Antibody Fv changes against a polymerase beta nucleotidyltransferase domain

The target is a polymerase beta nucleotidyltransferase domain-containing protein from Bacteroidota.

Target sequence: MVIKENYCRAEEIGLSNEDLNKIRLVFTSFSKIEQVLLYGSRAKGSAKTYSDIDITLIGDYLDLNTKYNLDLALDDLYLPYTFDISIFSNIDNPDLLSHIERMGKLLYTI

Starting Fv, numbered sequentially along each chain: VH: QVQLVQSGAEVKKPGASVKVSCKAFGYTSDIYMIHWVRQAPGQGLEWVGWIRMIPPLANYAQKFQGRVTMTRDTSISTAYMELSRLRSDDTAVYYCARLPLAKSKQNIWGQGTMVTVSS VL: DIQMTQSPSSVSASVGDRVTIACRASESYIAIRNWYQQRPGKAPQLLIYADFRLQSGVPSRFSGSGSGTDFTLTINSLQPEDFATYYCQQQLLLHTTFGGGTKLEIK

Co-folded model of the target and the binder:
Amino acid sequence: MVIKENYCRAEEIGLSNEDLNKIRLVFTSFSKIEQVLLYGSRAKGSAKTYSDIDITLIGDYLDLNTKYNLDLALDDLYLPYTFDISIFSNIDNPDLLSHIERMGKLLYTI
Amino acid sequence: QVQLVQSGAEVKKPGASVKVSCKAFGYTSDIYMIHWVRQAPGQGLEWVGWIRMIPPLANYAQKFQGRVTMTRDTSISTAYMELSRLRSDDTAVYYCARLPLAKSKQNIWGQGTMVTVSS
Amino acid sequence: DIQMTQSPSSVSASVGDRVTIACRASESYIAIRNWYQQRPGKAPQLLIYADFRLQSGVPSRFSGSGSGTDFTLTINSLQPEDFATYYCQQQLLLHTTFGGGTKLEIK
């Protein structure tokens, strides 16, 4: 487990505390999601105001229904961001995997 | 309940190769990531690498790059680890294991396969 | 290169003693930190996962804690069945590293 004090702060990833809290609250309703890692420009600190929110889901029993329903729930927040959602265990791209390991930030854990 | 059963003990000469199998029984319809961990006699645990069953991907500890190959056959729920150019210091028990991912407490180890490398 | 330093390498203790085993990772990445118990001739058994969570069937005299690169296993009031070798593990997203082990022996 990544320790809770290792949660990324909203300012580190270019989000308001209010938006980050809303996003994290959505994850709590998905019991199969054990961790959510942020990657991409927001994890690197190079994000622009409305850059995509690139996240990958960690859990042993995640399926496409979970990903689909999460996408809908995040969309219902009516935030001005596009979420790019993947399941970590399905990622094939070695460069992406290396990026997530080096630069990924903990967005949520149970 | 998932169980991992490994192939039997092997005796090899230096320079040979060994291929160890790890067959999963029980609930096997999911994607499995199988780790390989070895333990030389009287020594600690040493991670060799992992193989993901579907979609296939393997990742190896730097020490074993170029000597280890991990493969799988999803039709029989079996993972394989092959170690080439064997040396006497490759003598160890080789375990396959399903280790925790994130906060999952799923932890399943095979019974181990003794590989002895001697002249 | 990620290294795990586990200390002590061995410890002699009596039934009823309190023992603390420490691990230090060389760098701090996003990682899962686990503890395993291994009896001679057996595969390792998960004891503590995700720093402090007890595996099913593990007695409450076992506890884990961690901060940053440092994490510990504590056994309160040792029992005869606790004399074994203990390993820490750091599981990164792509790589895993085990500590060198701590052999816990009866005094």
């Amino acid at each position: 487990m990544v320790i809770k004090e290792n949660y990324c702060r909203a300012e580190e990833i270019g989000l308001s505390n209010e938006d980050l809290n809303k996003i994290r609250l959505v994850f709590t309703s998905f019991s199969k999601i054990e961790q959510v890692l942020l990657y991409g420009s927001r994890a690197k600190g190079s994000a622009k105001t409305y850059s995509d929110i690139d996240i990958t889901l960690i859990g042993d029993y995640l399926d496409l229904n979970t990903k689909y329903n999460l996408d809908l729930a995040l969309d219902d927040l009516y935030l001005p961001y596009t979420f790019d959602i993947s399941i970590f265990s399905n990622i094939d791209n070695p460069d992406l995997l290396s990026h997530i390991e080096r630069m990924g930030k903990l967005l949520y854990t149970i | 309940q998932v169980q991992l059963v490994q192939s039997g003990a092997e005796v090899k000469k230096p320079g040979a190769s060994v291929k160890v199998s790890c067959k999963a029984f029980g609930y096997t319809s999911d994607i499995y990531m199988i780790h390989w961990v070895r333990q030389a006699p009287g020594q600690g645990l040493e991670w060799v690498g992992w193989i993901r069953m579907i979609p296939p991907l393997a990742n190896y500890a730097q020490k074993f790059q170029g000597r280890v190959t991990m493969t799988r056959d999803t039709s029989i729920s079996t993972a394989y680890m092959e170690l080439s150019r064997l040396r006497s210091d490759d003598t160890a028990v080789y375990y396959c294991a399903r280790l925790p991912l994130a906060k999952s407490k799923q932890n399943i180890w095979g019974q181990g396969t003794m590989v002895t490398v001697s002249s | 290169d990620i290294q795990m330093t586990q200390s002590p390498s061995s410890v002699s203790a009596s039934v009823g003693d309190r023992v603390t085993i420490a691990c230090r990772a060389s760098e701090s990445y996003i990682a899962i930190r686990n503890w395993y118990q291994q009896r001679p001739g057996k595969a390792p058994q998960l004891l503590i996962y995700a720093d402090f969570r007890l595996q099913s069937g593990v007695p409450s005299r076992f506890s884990g804690s961690g901060s940053g690169t440092d994490f510990t296993l504590t056994i309160n009031s040792l029992q005869p069945e606790d004399f074994a070798t203990y390993y820490c593990q750091q599981q990164l997203l792509l790589h895993t590293t085990f500590g060198g082990g701590t052999k816990l022996e009866i005094k």

Every structure and binding outcome described here comes from computation, with no experimental measurement behind it.

Trial 1 makes light Leu92→His + light Leu93→Phe in CDR-L3. Light Leu92 only grazes target Glu101, while its neighbour nestles against target Leu37, Phe88, Ile100 and Glu101. The pair is expected to hurt. The variant cannot be placed reliably on the target. A rigid ring may fit this largely hydrophobic patch less well than leucine, though either change could be responsible.

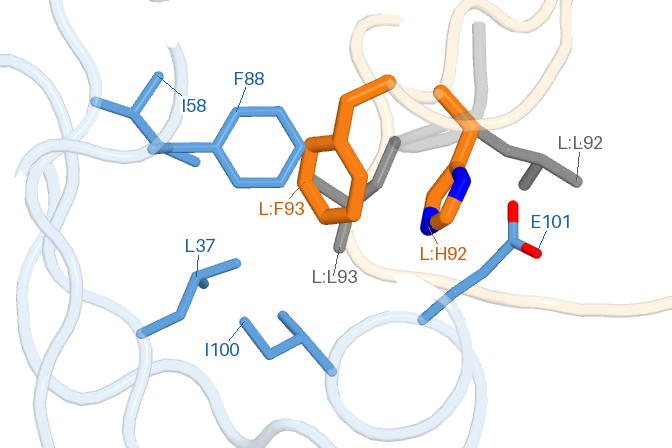
Light Leu92→His + light Leu93→Phe overlaid on the earlier pose, with old side chains gray, new ones orange, and target Leu37, Phe88, Ile100 and Glu101 blue. The close-ups each come from a single predicted structure, whose polar contacts are dashed; some don't hold up in repeat predictions, and the text doesn't count them.

Trial 2 returns to the starting design for light Leu94→His. This CDR-L3 leucine rests on target Leu97 and Glu101, and its backbone hydrogen-bonds to that glutamate. The modelled interface deteriorates, leaving no dependable pose. Histidine retains the backbone atoms, so the likelier cost is the aliphatic packing.

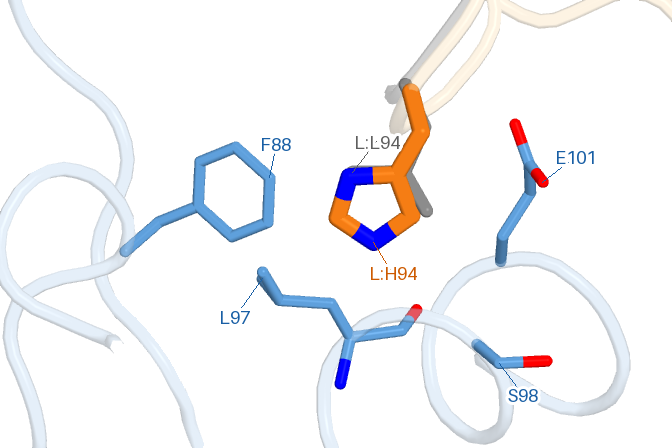
Light Leu94→His overlaid on the earlier pose, beside target Leu97 and Glu101.

Trial 3 tries light Leu94→Lys, putting a positive charge where leucine meets target Leu97 and Glu101. The result is a predicted loss, with uncertain docking. Any attraction to the glutamate apparently fails to replace a branched hydrophobic side chain.

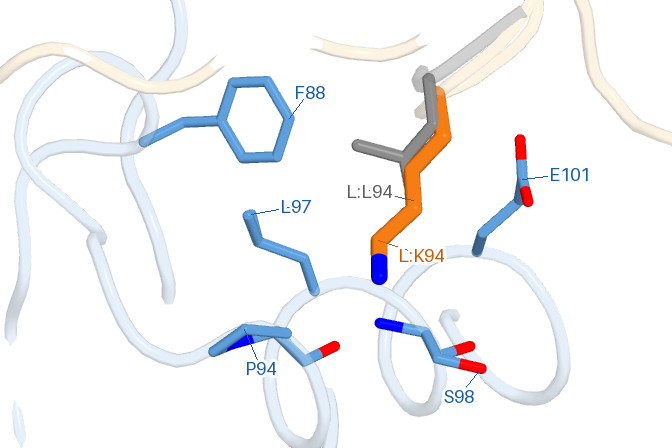
Light Leu94→Lys overlaid on the earlier pose, near target Leu97, Ser98 and Glu101.

Trial 4 combines heavy Leu57→Val + heavy Lys103→Leu. The CDR-H2 leucine brushes target Ile91, Asp92 and Leu97, and the CDR-H3 lysine hydrogen-bonds to the backbone of target Ile110. Together the changes are expected to hurt. No trustworthy arrangement emerges. Leucine's side chain cannot donate the lysine's hydrogen bond, a plausible cost that the pairing leaves unproven.

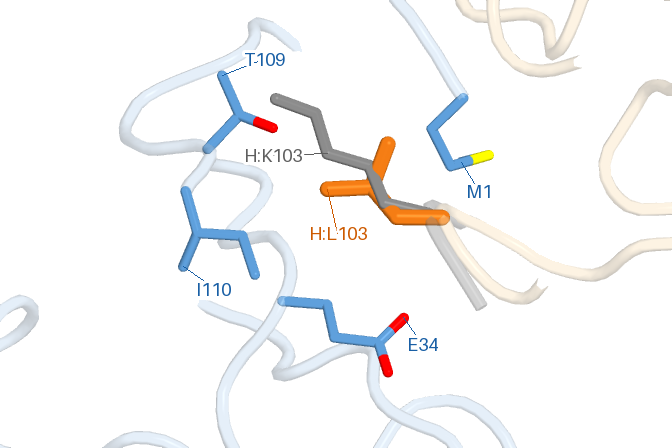
Heavy Lys103→Leu with target Glu34, Thr109 and Ile110.

Trial 5 makes heavy Gln106→His + light His95→Tyr. The CDR-H3 glutamine lightly contacts target Asp60 and Tyr61, while the CDR-L3 histidine hydrogen-bonds to target Glu101. The modelled interface deteriorates, and the new contacts cannot be assigned. Tyrosine may be too long to preserve that bond, but its effect is not isolated.

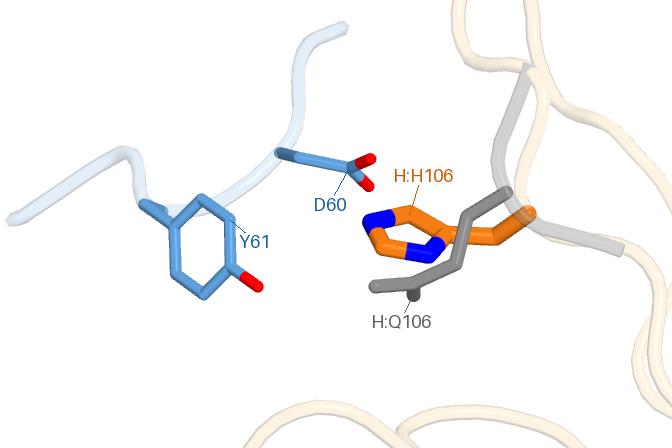
Heavy Gln106→His with target Asp60 and Tyr61.

Trial 6 tests light Arg33→Val, at a CDR-L1 position with no consistent target contact. This is a predicted loss, and the pose becomes uncertain. Target contacts do not explain it; the arginine might support the antibody's own loops.

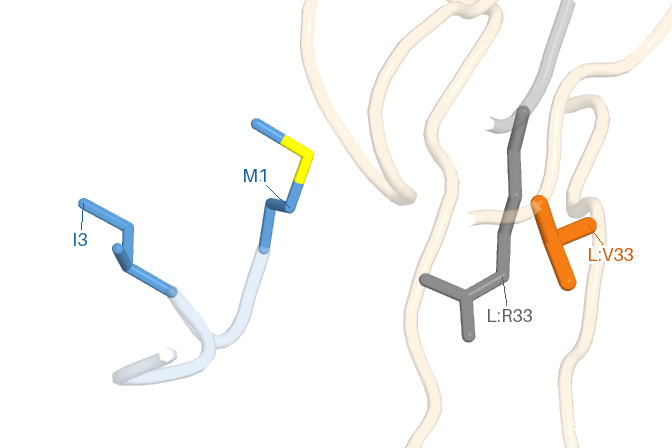
Light Arg33→Val with target Met1 and Ile3.

Trial 7 pairs heavy Arg52→Tyr + light Ile30→Ala. The CDR-H2 arginine lies against target Ser89, hydrogen-bonds to the backbones of target Ser89 and Ile91, and forms a salt bridge with target Asp92. The CDR-L1 isoleucine leans on target Lys105. The pair is expected to hurt, and no binding geometry is reliable. Tyrosine lacks arginine's charge and multiple donors, and alanine offers less packing surface, so either could contribute.

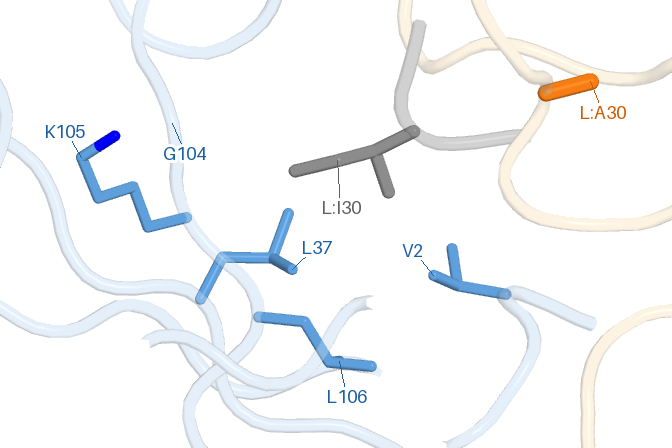
Light Ile30→Ala overlaid on the earlier pose, near target Leu37, Gly104 and Lys105.

Trial 8 makes light Leu94→Trp, enlarging the side chain that meets target Leu97 and Glu101. The modelled interface deteriorates, without a credible pose. With histidine, lysine and tryptophan all disfavored, the site seems to prefer leucine's size and shape as well as its hydrophobicity.

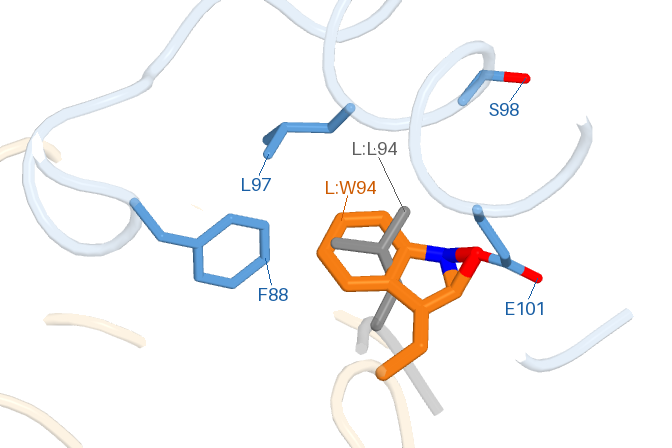
Light Leu94→Trp with target Phe88, Leu97 and Glu101.

Trial 9 tries heavy Leu101→Ile in CDR-H3, where leucine skims target Ile58 and Asp60. A predicted loss follows, and placement is unreliable. Such faint contacts explain little, though branching nearer the backbone could alter the loop's shape.

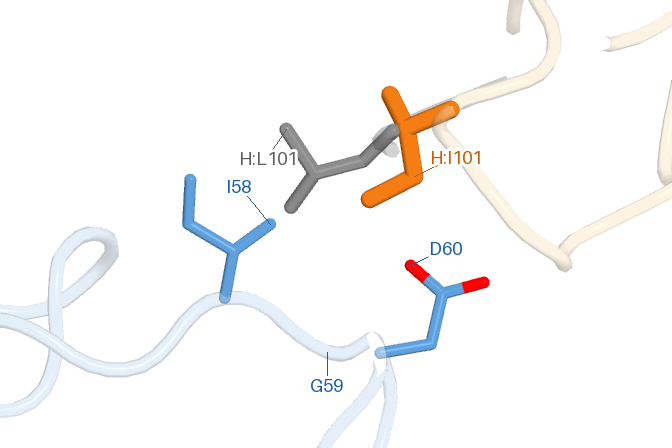
Heavy Leu101→Ile with target Ile58, Gly59 and Asp60.

Trial 10 makes light Ala31→Leu in CDR-L1, where alanine has no lasting target contact. The change is expected to hurt. The complex has no well-defined pose, perhaps because the loop lacks room for a larger side chain.

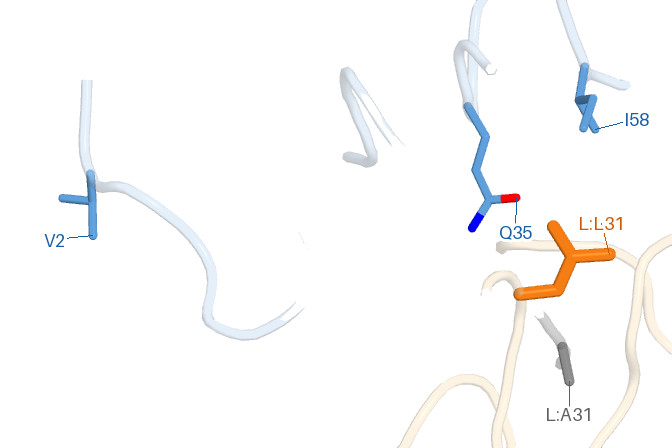
Light Ala31→Leu with target Val2, Gln35 and Ile58.

Trial 11 tests heavy Leu57→Tyr, replacing the leucine at the fringe of target Ile91, Asp92 and Leu97. The modelled interface deteriorates, so the starting design remains the current lead. No new contacts can be trusted. Leucine's shape may suit this edge, but its marginal contacts give no firm explanation.

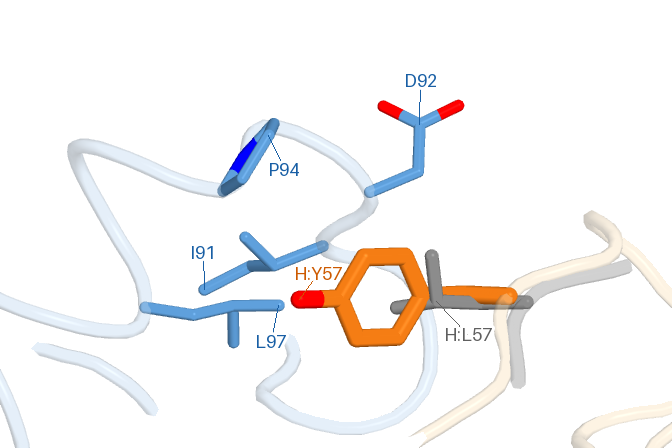
Heavy Leu57→Tyr with target Ile91, Asp92, Pro94 and Leu97.

Trial 12 combines heavy Pro100→Lys + heavy Ser104→Arg in CDR-H3. The proline has no consistent target contact, and the serine just reaches target Glu34 and Asp60. This is a predicted gain, and both changes enter the current lead. The pose shifts, and heavy Lys100 forms a salt bridge with target Asp60, while heavy Arg104 finds no regular partner. Positive charge probably suits this acidic region, and removing proline may free the loop, but neither change earns the credit alone.

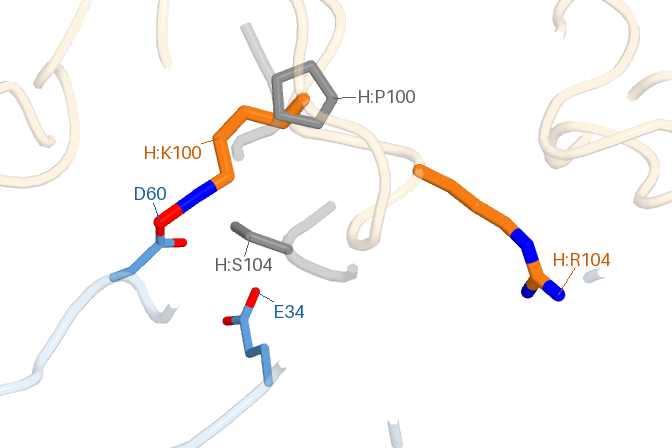
Heavy Pro100→Lys + heavy Ser104→Arg with target Glu34 and Asp60.

Trial 13 makes heavy Gln106→Phe. In the current lead, this glutamine has no persistent contact with the target. The modelled interface improves greatly, and the change is kept. Phenylalanine has no persistent contact either, but its loop engages more closely: heavy Lys100 presses against target Asp60, heavy Leu101 meets target Phe88, and the backbone of heavy Ala102 hydrogen-bonds to target Gln35. Light Leu93 loses its packing against target Glu101. The benefit looks indirect, possibly through the ring steadying CDR-H3.

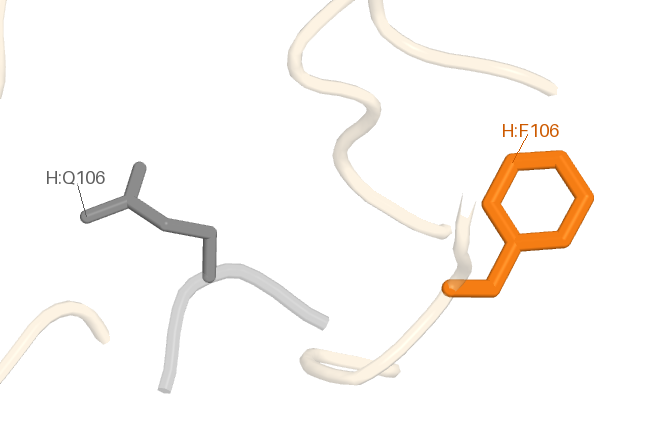
Heavy Gln106→Phe, with the previous binder overlaid on the new pose and no target residue close enough to draw.

Trial 14 tries light Ala31→Ser, where alanine still lacks a regular target partner. The change is expected to help and joins the current lead. Serine only grazes target Val2, too little to explain the outcome. A small polar residue may suit this loop better than leucine, although leucine was tried in an earlier design.

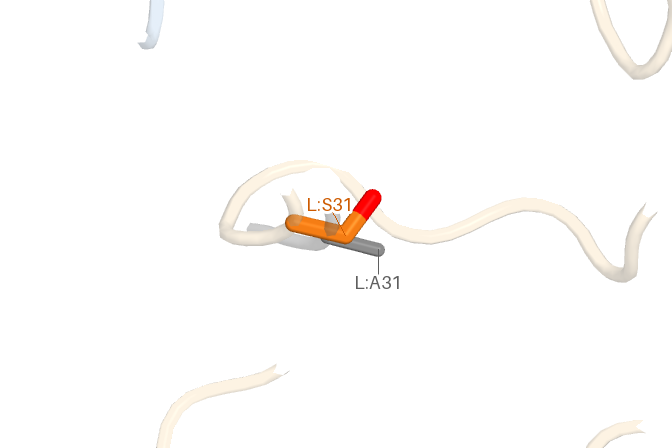
Light Ala31→Ser, with no target residue close enough to draw.

Trial 15 makes light Ile30→Leu + light Ile32→Ser in CDR-L1. The first isoleucine now sits against target Leu37 and Glu101, the second against target Val2. The pair brings a predicted gain and is carried forward. Light Leu30 contacts target Leu37 and Gly104, while light Ser32 has no stable contact. Elsewhere, salt bridges form from heavy Arg98 to target Asp60 and from heavy Lys100 to target Glu34. Heavy Lys103 exchanges its salt bridge with target Glu34 for a hydrogen bond to the backbone of target Ile110. Together the changes may let CDR-H3 settle better against the acidic region.

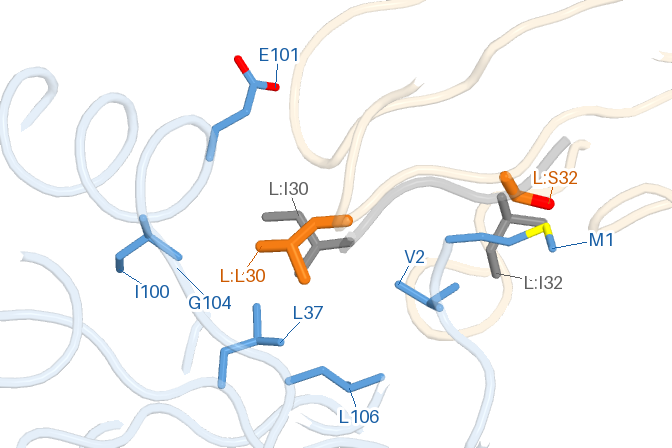
Light Ile30→Leu + light Ile32→Ser with target Val2, Leu37, Glu101 and Gly104.

Trial 16 tests heavy Asp30→Arg in CDR-H1. The aspartate lies against target Asp60, a like charge, and both touches and hydrogen-bonds to target Tyr61. The modelled interface comes out about even, so the current lead keeps aspartate. Arginine makes no sustained target contact. Relief from repulsion may be offset by the lost packing and hydrogen bond.

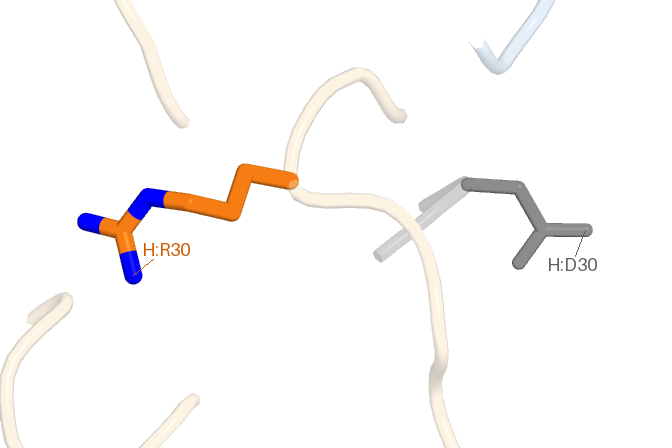
Heavy Asp30→Arg, with the previous binder overlaid on the new pose and no target residue close enough to draw.

The best design is the one from trial 15, a large predicted gain over the start with a confidently modelled interface. It carries heavy Pro100→Lys + heavy Ser104→Arg + heavy Gln106→Phe + light Ile30→Leu + light Ala31→Ser + light Ile32→Ser.

Final Fv: VH: QVQLVQSGAEVKKPGASVKVSCKAFGYTSDIYMIHWVRQAPGQGLEWVGWIRMIPPLANYAQKFQGRVTMTRDTSISTAYMELSRLRSDDTAVYYCARLKLAKRKFNIWGQGTMVTVSS VL: DIQMTQSPSSVSASVGDRVTIACRASESYLSSRNWYQQRPGKAPQLLIYADFRLQSGVPSRFSGSGSGTDFTLTINSLQPEDFATYYCQQQLLLHTTFGGGTKLEIK

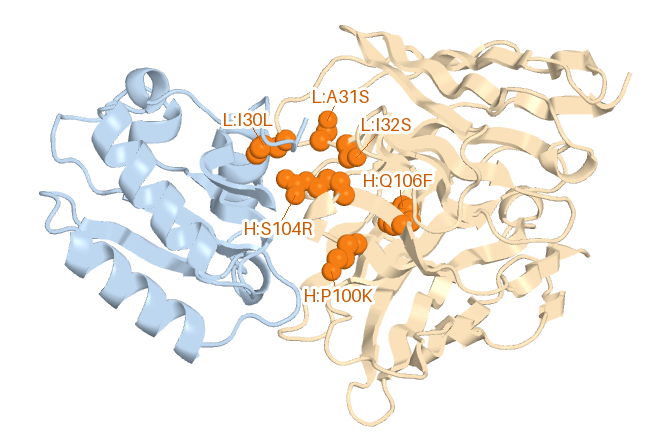
The final complex, with the target pale blue, the binder pale orange, and side chains that differ from the start as orange spheres.

The predictions favor a positively charged CDR-H3 facing target Glu34 and Asp60, with heavy Arg98 and Lys100 supplying salt bridges. Long hydrogen-bond donors also feature: heavy Lys103 reaches target Ile110, heavy Arg104 now reaches target Gln35, and heavy Arg52 engages target Ser89, Ile91 and Asp92. Phenylalanine at heavy 106 appears to support the interface indirectly.

Leucines suit the target's hydrophobic surface around Leu37, Ile58, Phe88, Leu97 and Ile100, which is covered by light Leu30, Leu93 and Leu94 and heavy Leu101. Alongside them, light His95 hydrogen-bonds to target Glu101. Small polar residues at light 31 and 32 are favored in this loop context, where the backbones of light Ser28, Tyr29 and Ser31 pair with the target's first two residues. Light Tyr29 also lies against target Asn6, Lys105 and Leu106, and CDR-L2 covers target Met1 and Ile3.

The predictions disfavor aromatic or positively charged replacements at light 94, leucine at light 31, valine at light 33, isoleucine at heavy 101 and tyrosine at heavy 57. They also favor keeping heavy Arg52 and Lys103 and light Leu92, Leu93 and His95, though that evidence comes only from paired changes.